# Nanobody mutants against ribosomal protein L7Ae

The target is ribosomal protein L7Ae from Eubacteriales.

Target sequence: MKNQVLSLLGIARRAGRLSLGHDAVDEALKKREAKLIILARDVSARTATHAQKAAQQAEIPCLALADGMEEIGMALGKKAGVIAVNDQGFAKRLTELANEAADKREG

Starting nanobody, numbered sequentially along the chain: EVQLVESGGGLVQPGGSLRLSCAASGRTFSIYTMAWYRQAPGKGRELVAGIRSSGSTYYADSVKGRFTISRDNAKNTLYLQMNSLRPEDTAVYYCAAELIGTSLRFSELGNFFPYWGQGTLVTVSS

Predicted structure:
């Protein structure tokens, strides 16, 4: 099955609109550039809680993918458990696609 | 920070109804995915129902057709309408919230709920 979320993430990365990894994401949040925080399926609960509280403080949404760090690494060329999306358009579309995928999986 | 307060629990006869409420304080409520969990004496906590920010809902098989989850974003309140109650519905009911619009199924979200209420007891007994 074609993975539309990872495909769009790839486009967003090539457009220079992603921050990958904990330090880069923290910097994007500090600079108020982040519009969406994305979590890989296989991050620790500690990482997930930290990212969600940081997203709440920044008043932006947070999105967990069904894809793990390995799948993300293959799609983006770099493994990441936490990603900031620094563009509102990409953030909106990624959220829509992820929700559609979740609805499909829920059955 | 989000604070969640449940209310509406109590003692009810089998076949009866209760409506649980979960008042959320803090940020814009509409962006949260929310869920009701329950924990019966001597058992683990289990997912009962969930509602995404999109409005999509989930119900555990044991409650389908009897329970309805809903939210009122204007009042920052999550509801669980429980009809046709049975003794096995006896439990402490917890409200949970997270900011994730997600590719994950509700059954996979347990590790991602950073915010929980303190619980409200529902007892179904004659």
């Amino acid at each position: 099955m074609k993975n539309q979320v990872l495909s769009l993430l790839g486009i967003a990365r090539r457009a220079g609109r992603l921050s990958l990894g904990h330090d880069a994401v923290d910097e994007a949040l500090k600079k108020r550039e982040a519009k969406l925080i994305i979590l890989a399926r296989d991050v620790s609960a500690r990482t997930a809680t930290h990212a969600q509280k940081a997203a709440q403080q920044a008043e932006i949404p947070c999105l967990a993918l069904a894809d793990g760090m390995e799948e993300i690494g293959m799609a983006l060329g770099k493994k990441a458990g936490v990603i900031a999306v620094n563009d509102q358009g990409f953030a909106k579309r990624l959220t829509e696609l992820a929700n559609e995928a979740a609805d499909k999986r829920e059955g | 920070e989000v604070q969640l307060v449940e209310s509406g629990g109590g003692l009810v006869q089998p076949g009866g109804s209760l409506r649980l409420s979960c008042a959320a304080s803090g940020r814009t409520f509409s962006i949260y995915t929310m869920a009701w969990y329950r924990q019966a004496p001597g058992k683990g906590r289990e997912l009962v129902a969930g509602i995404r920010s999109s409005g999509s809902t989930y119900y555990a098989d044991s409650v389908k057709g009897r329970f309805t989850i809903s939210r009122d974003n204007a009042k920052n309140t999550l509801y669980l309408q429980m009809n046709s109650l049975r003794p096995e519905d006896t439990a402490v009911y917890y409200c949970a919230a997270e900011l994730i619009g997600t590719s994950l199924r509700f059954s996979e979200l347990g590790n991602f709920f950073p915010y929980w209420g303190q619980g409200t007891l529902v007892t179904v007994s004659s």

All structures and binding outcomes here are computed, with no measurements behind them.

## The binder's CDR1 and CDR3 loops

The first mutant, G101E/L104G, alters CDR3. The starting binder has no reliably modelled position on the target, so its Gly101 and Leu104 have no assignable contacts. Incorporating the pair is predicted to leave affinity about the same. The mutant cannot be placed either, and the start remains the reference, the best design so far.

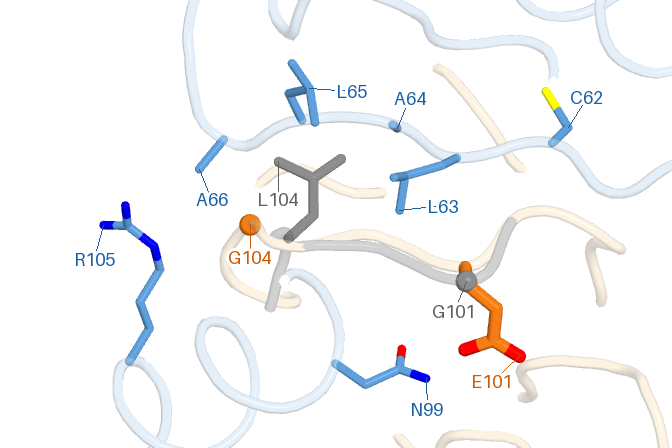
G101E/L104G near target Cys62 to Ala66, with old side chains gray, new ones orange and target residues blue. In every panel, a dashed line is a polar contact in that particular model; the text follows the consensus of the predictions, so the two can differ.

E98D/N111R changes binder Glu98 and Asn111, likewise without known partners. Within the binder, this change greatly increases predicted affinity, and the mutant becomes the reference. Arg111 hydrogen-bonds to the backbone of target Arg41, Val43 and Ser44, while binder Asp98 only grazes target Cys62. Arginine's long reach and hydrogen-bond donors suit exposed carbonyls, although neither mutation is tested alone.

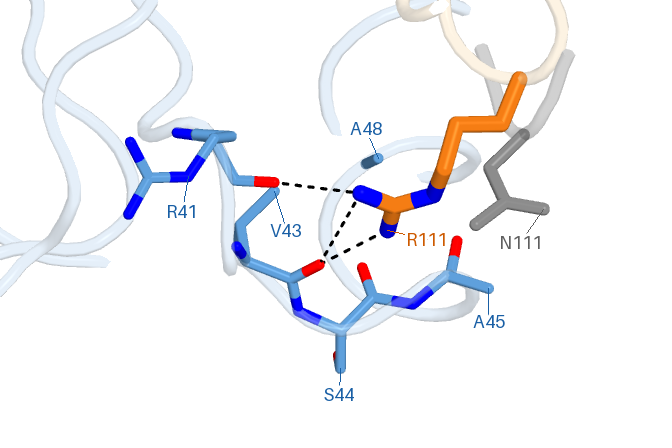
N111R beside target Arg41, Val43 and Ser44.

In Y32K/D98A, the binder gives up Tyr32, which rests on target Asn99 and hydrogen-bonds to target Asp103, and its own lightly engaged Asp98. The expectation is that the pair strengthens binding, and both mutations are carried forward. Binder Lys32 has no lasting partner, and its Ala98 just brushes target Gln52. Binder Arg27 and Ser30 now meet target Gln56, while CDR2 loses its hydrogen bonds to target Asp103. The benefit may therefore come from a shift in how the binder sits.

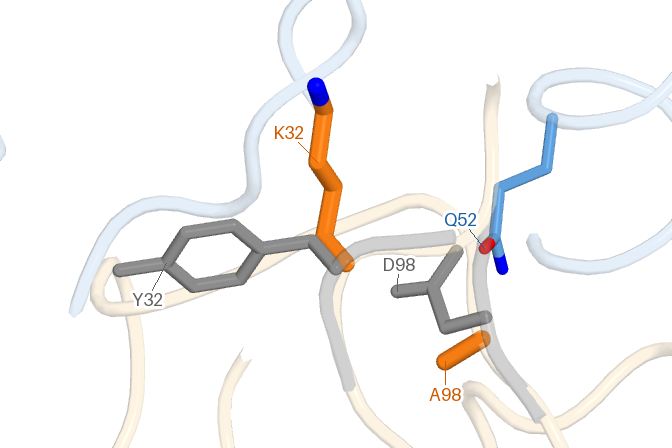
Y32K/D98A with target Gln52, the old binder laid onto the new pose.

## Around target Arg41 and Ala64

L104K replaces a binder leucine lying against target Arg41 and Ala64. With it introduced, predicted affinity falls sharply. The lysine contacts target Ala64 and Leu65, and the loop gains backbone hydrogen bonds, but binder Glu108 loses its salt bridge to target Arg105. A positive charge probably fits poorly so near the target's arginines.

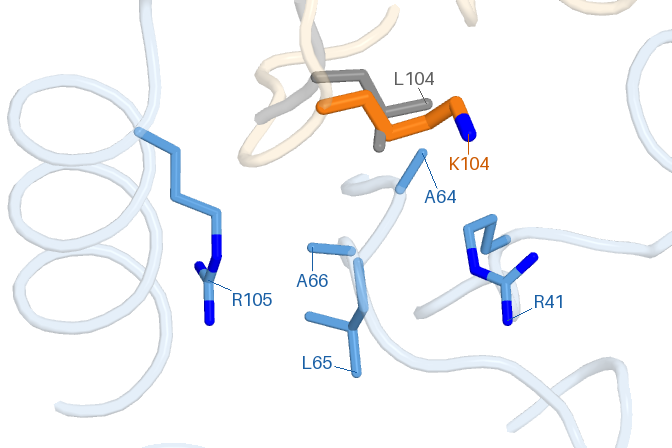
L104K among target Arg41, Ala64, Leu65 and Arg105.

F112T changes binder Phe112, which nestles among target Leu39, Arg41, Val43, Ala48 and Ala64 and hydrogen-bonds through its backbone to target Gln52. Against the reference, modelled binding is far weaker. The binder no longer has a dependable placement, suggesting that small, polar threonine cannot replace the ring as an anchor in this largely hydrophobic pocket.

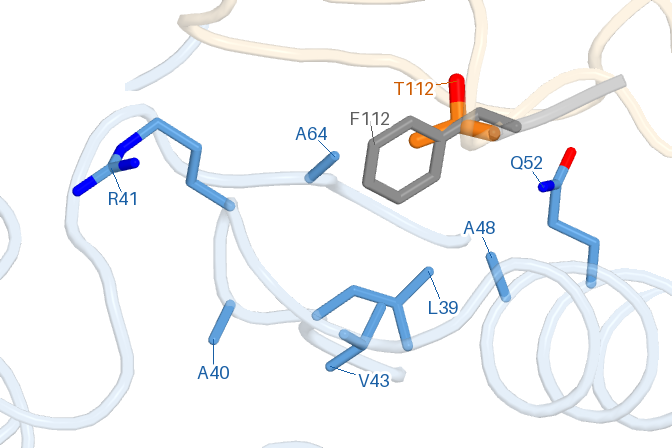
F112T with target Leu39, Arg41, Val43, Ala48 and Ala64.

F112L substitutes leucine for the same ring. The model reports impaired binding. The backbone bond to target Gln52 survives, but the pocket contacts disappear. Hydrophobicity alone seems insufficient without phenylalanine's size and flat shape.

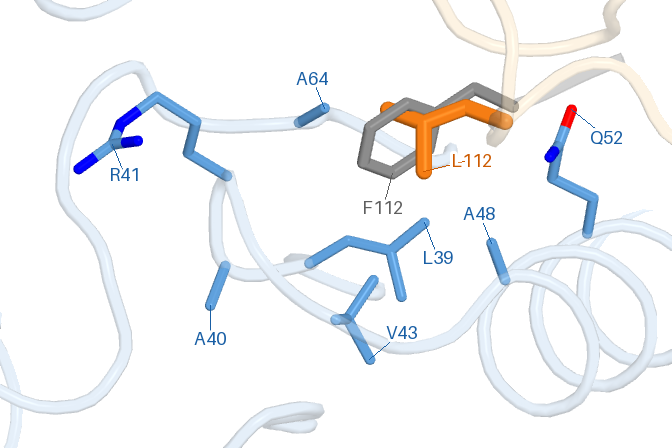
F112L with target Leu39, Val43, Ala48 and Gln52.

## The target's C-terminal helix and its surroundings

R105W removes binder Arg105, which lies against the like-charged target Arg105. Incorporating it is predicted to reduce affinity. Tryptophan still touches that arginine and ends the apparent repulsion, so the contacts do not explain the loss.

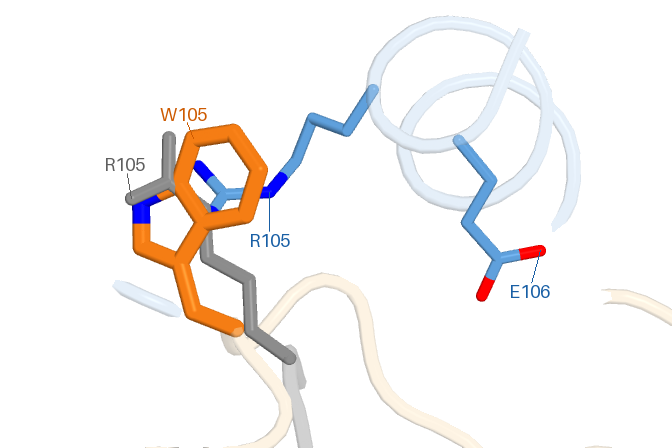
R105W beside target Arg105 and Glu106.

S103V/R105D replaces the same binder arginine along with Ser103, which hydrogen-bonds to the backbone of target Ala64. This change leaves the binder's computed affinity about the same, and the reference stands. Binder Val103 meets target Ala98 and Ala102, and binder Asp105 forms a salt bridge with target Arg105. The new attraction may offset the loss of serine's hydrogen bond, but the effects cannot be separated.

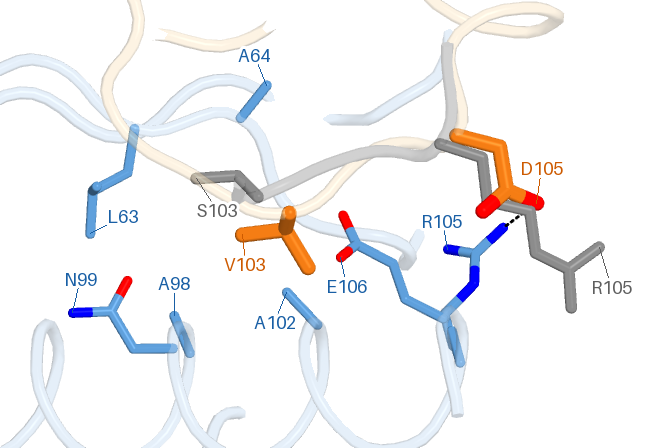
S103V/R105D with target Ala64, Ala98, Ala102 and Arg105.

S103A/L104Y removes that serine hydroxyl and the binder leucine touching target Arg41 and Ala64. The prediction is that the pair weakens binding. Alanine contacts target Ala64 and Leu65, while tyrosine keeps leucine's partners and hydrogen-bonds to the backbone of target Ala40 and Arg41. Either serine's lost bond or the bulkier ring could be responsible.

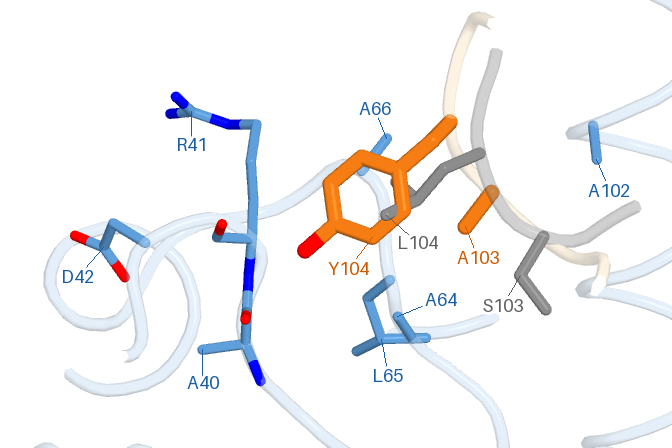
S103A/L104Y near target Ala40, Arg41, Ala64 and Leu65.

R52N/L99Y alters binder Arg52, salt-bridged to target Glu106, and binder Leu99, which leans on target Gln52 and Gln56. With both introduced, modelled affinity falls. Tyrosine extends its contacts to target Ala55, Ile60 and Cys62, but asparagine finds no stable partner. The lost salt bridge may outweigh the added packing, or the tyrosine may itself be unfavorable.

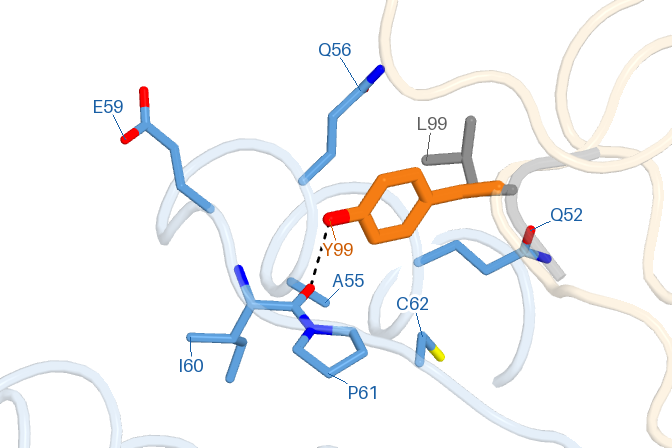
L99Y with target Gln52, Ala55, Gln56, Ile60 and Cys62.

L104R returns to the binder leucine beside target Arg41 and Ala64. Compared with the reference, predicted binding is much weaker. The new arginine bonds to the backbone of target Arg41 and reaches target Leu65 and Ala66, yet binder Glu108 again loses its salt bridge. The resemblance to lysine supports the inference that positive charge is unwelcome here.

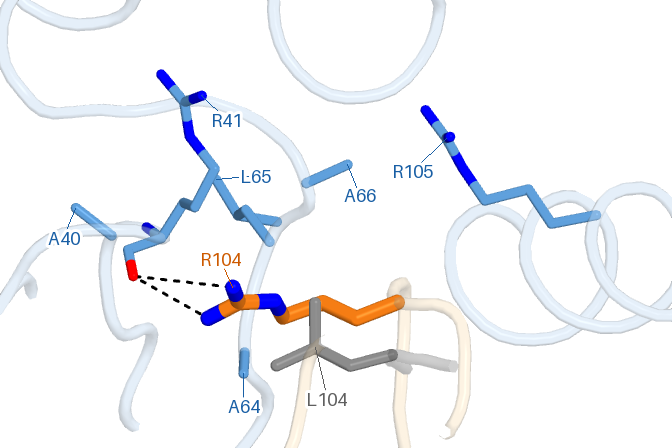
L104R among target Arg41, Ala64, Leu65 and Ala66.

S54D/F106L changes binder Ser54, which has no persistent contact, and binder Phe106, which skims target Glu106. The computed result is impaired binding. Aspartate also stays unengaged, while leucine's backbone hydrogen-bonds to target Glu106. These contacts offer no clear reason for the decline.

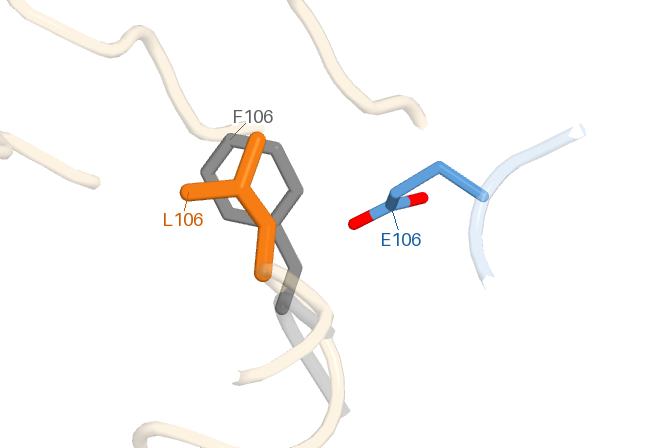
F106L beside target Glu106.

S103I replaces only the binder serine bonded to the backbone of target Ala64. Incorporating it is expected to lower affinity. Isoleucine pairs backbone to backbone with that alanine and touches target Leu65, Ala66, Ala98, Ala101 and Arg105. Despite this broader contact, a small hydroxyl-bearing side chain appears to suit the site better.

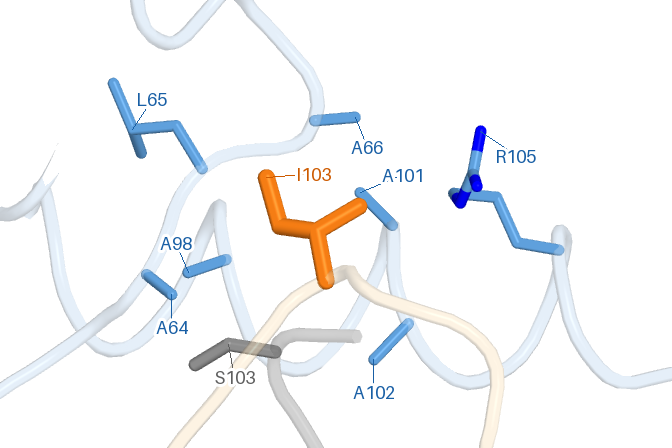
S103I with target Ala64, Leu65, Ala98, Ala101 and Arg105.

## Target Gln52 and the neighboring strand

R27Y/I100N changes two loops. Binder Arg27 bonds to the backbone of target Gln56 and forms a salt bridge with target Glu59, while binder Ile100 sits against target Gln52, Cys62 and Leu63. The change greatly decreases the binder's predicted affinity. Tyrosine scarcely reaches target Gln56, asparagine contacts target Pro61 and Cys62, and binder Leu99 lets go of target Gln52. Lost charge pairing and lost hydrophobic packing are both plausible causes.

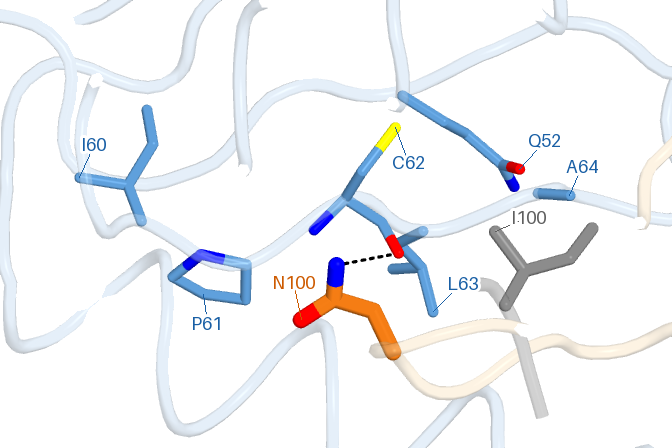
I100N with target Gln52, Pro61, Cys62 and Leu63.

G101E, now alone, replaces a binder glycine with no regular target contact. The prediction is that it strengthens binding, and this mutant becomes the reference. Binder Glu101 forms backbone-to-backbone hydrogen bonds with target Cys62 and Ala64, and binder Thr102 settles against that alanine. Replacing flexible glycine may steady the loop along the strand. The bonds alone are no explanation, since glycine makes them in some mutants that fare worse. The same mutation brought no gain in the first mutant, where it accompanied L104G in a binder with no settled placement.

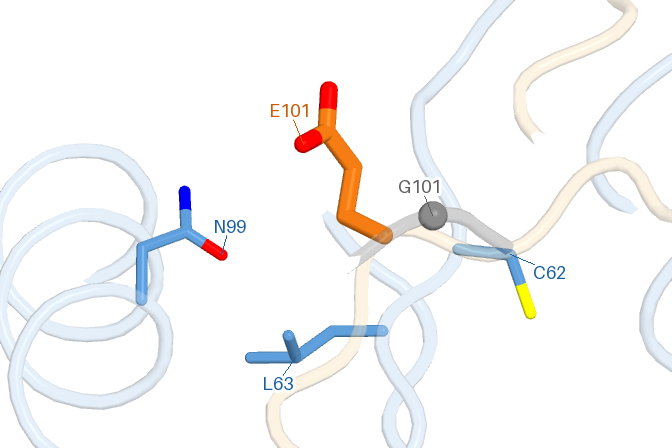
G101E near target Cys62, Leu63 and Asn99.

F112L is tried on this new reference, where binder Phe112 still occupies the pocket around target Leu39, Val43 and Ala48. With it introduced, computed affinity drops steeply. Leucine again retains only the backbone bond to target Gln52, so strand pairing apparently cannot compensate for a poorly filled pocket.

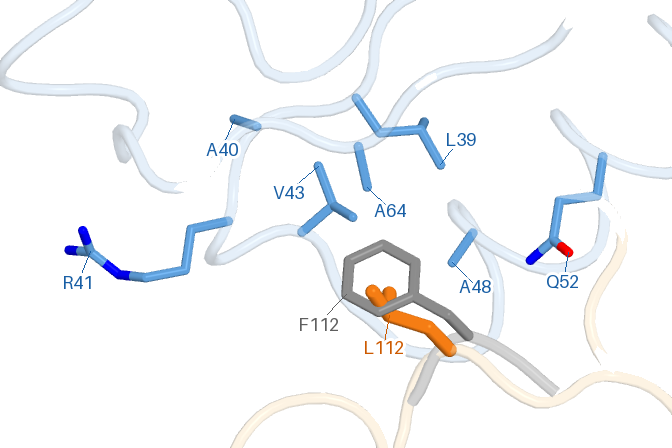
F112L with target Leu39, Val43, Ala48, Gln52 and Ala64.

## The whole interface

The best design carries Y32K/E98A/G101E/N111R. It is predicted to bind far better than the start, with a confidently modelled interface.

Final sequence: EVQLVESGGGLVQPGGSLRLSCAASGRTFSIKTMAWYRQAPGKGRELVAGIRSSGSTYYADSVKGRFTISRDNAKNTLYLQMNSLRPEDTAVYYCAAALIETSLRFSELGRFFPYWGQGTLVTVSS

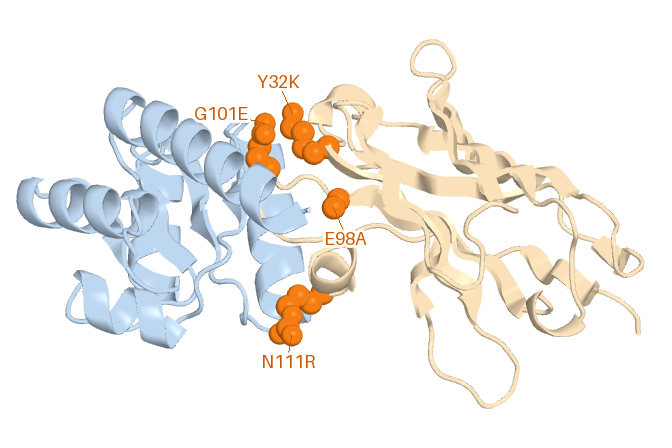
The final complex, with the target pale blue, the binder pale orange and side chains that differ from the start as orange spheres.

The predictions favor an interface carried mainly by CDR3. The clearest preference is for binder Phe112, whose ring fills the pocket formed by target Leu39, Arg41, Val43, Ala48 and Ala64. Beside it, binder Arg111 donates a hydrogen bond to the target backbone, though its benefit is seen only together with E98D. Along the target strand from Cys62 to Ala64, the favored binder has glutamate rather than glycine at 101, a small serine at 103 and an uncharged leucine at 104.

Paired mutations more tentatively support keeping the binder's hydrophobic Leu99 and Ile100, along with its Arg27 and Arg52, which form salt bridges with target Glu59 and Glu106 respectively. In the binder, the predictions disfavor smaller side chains at 112, positive charge at 104, isoleucine at 103 and tryptophan at 105. Extra contacts alone are a poor guide, since several mutants gain them while losing predicted affinity.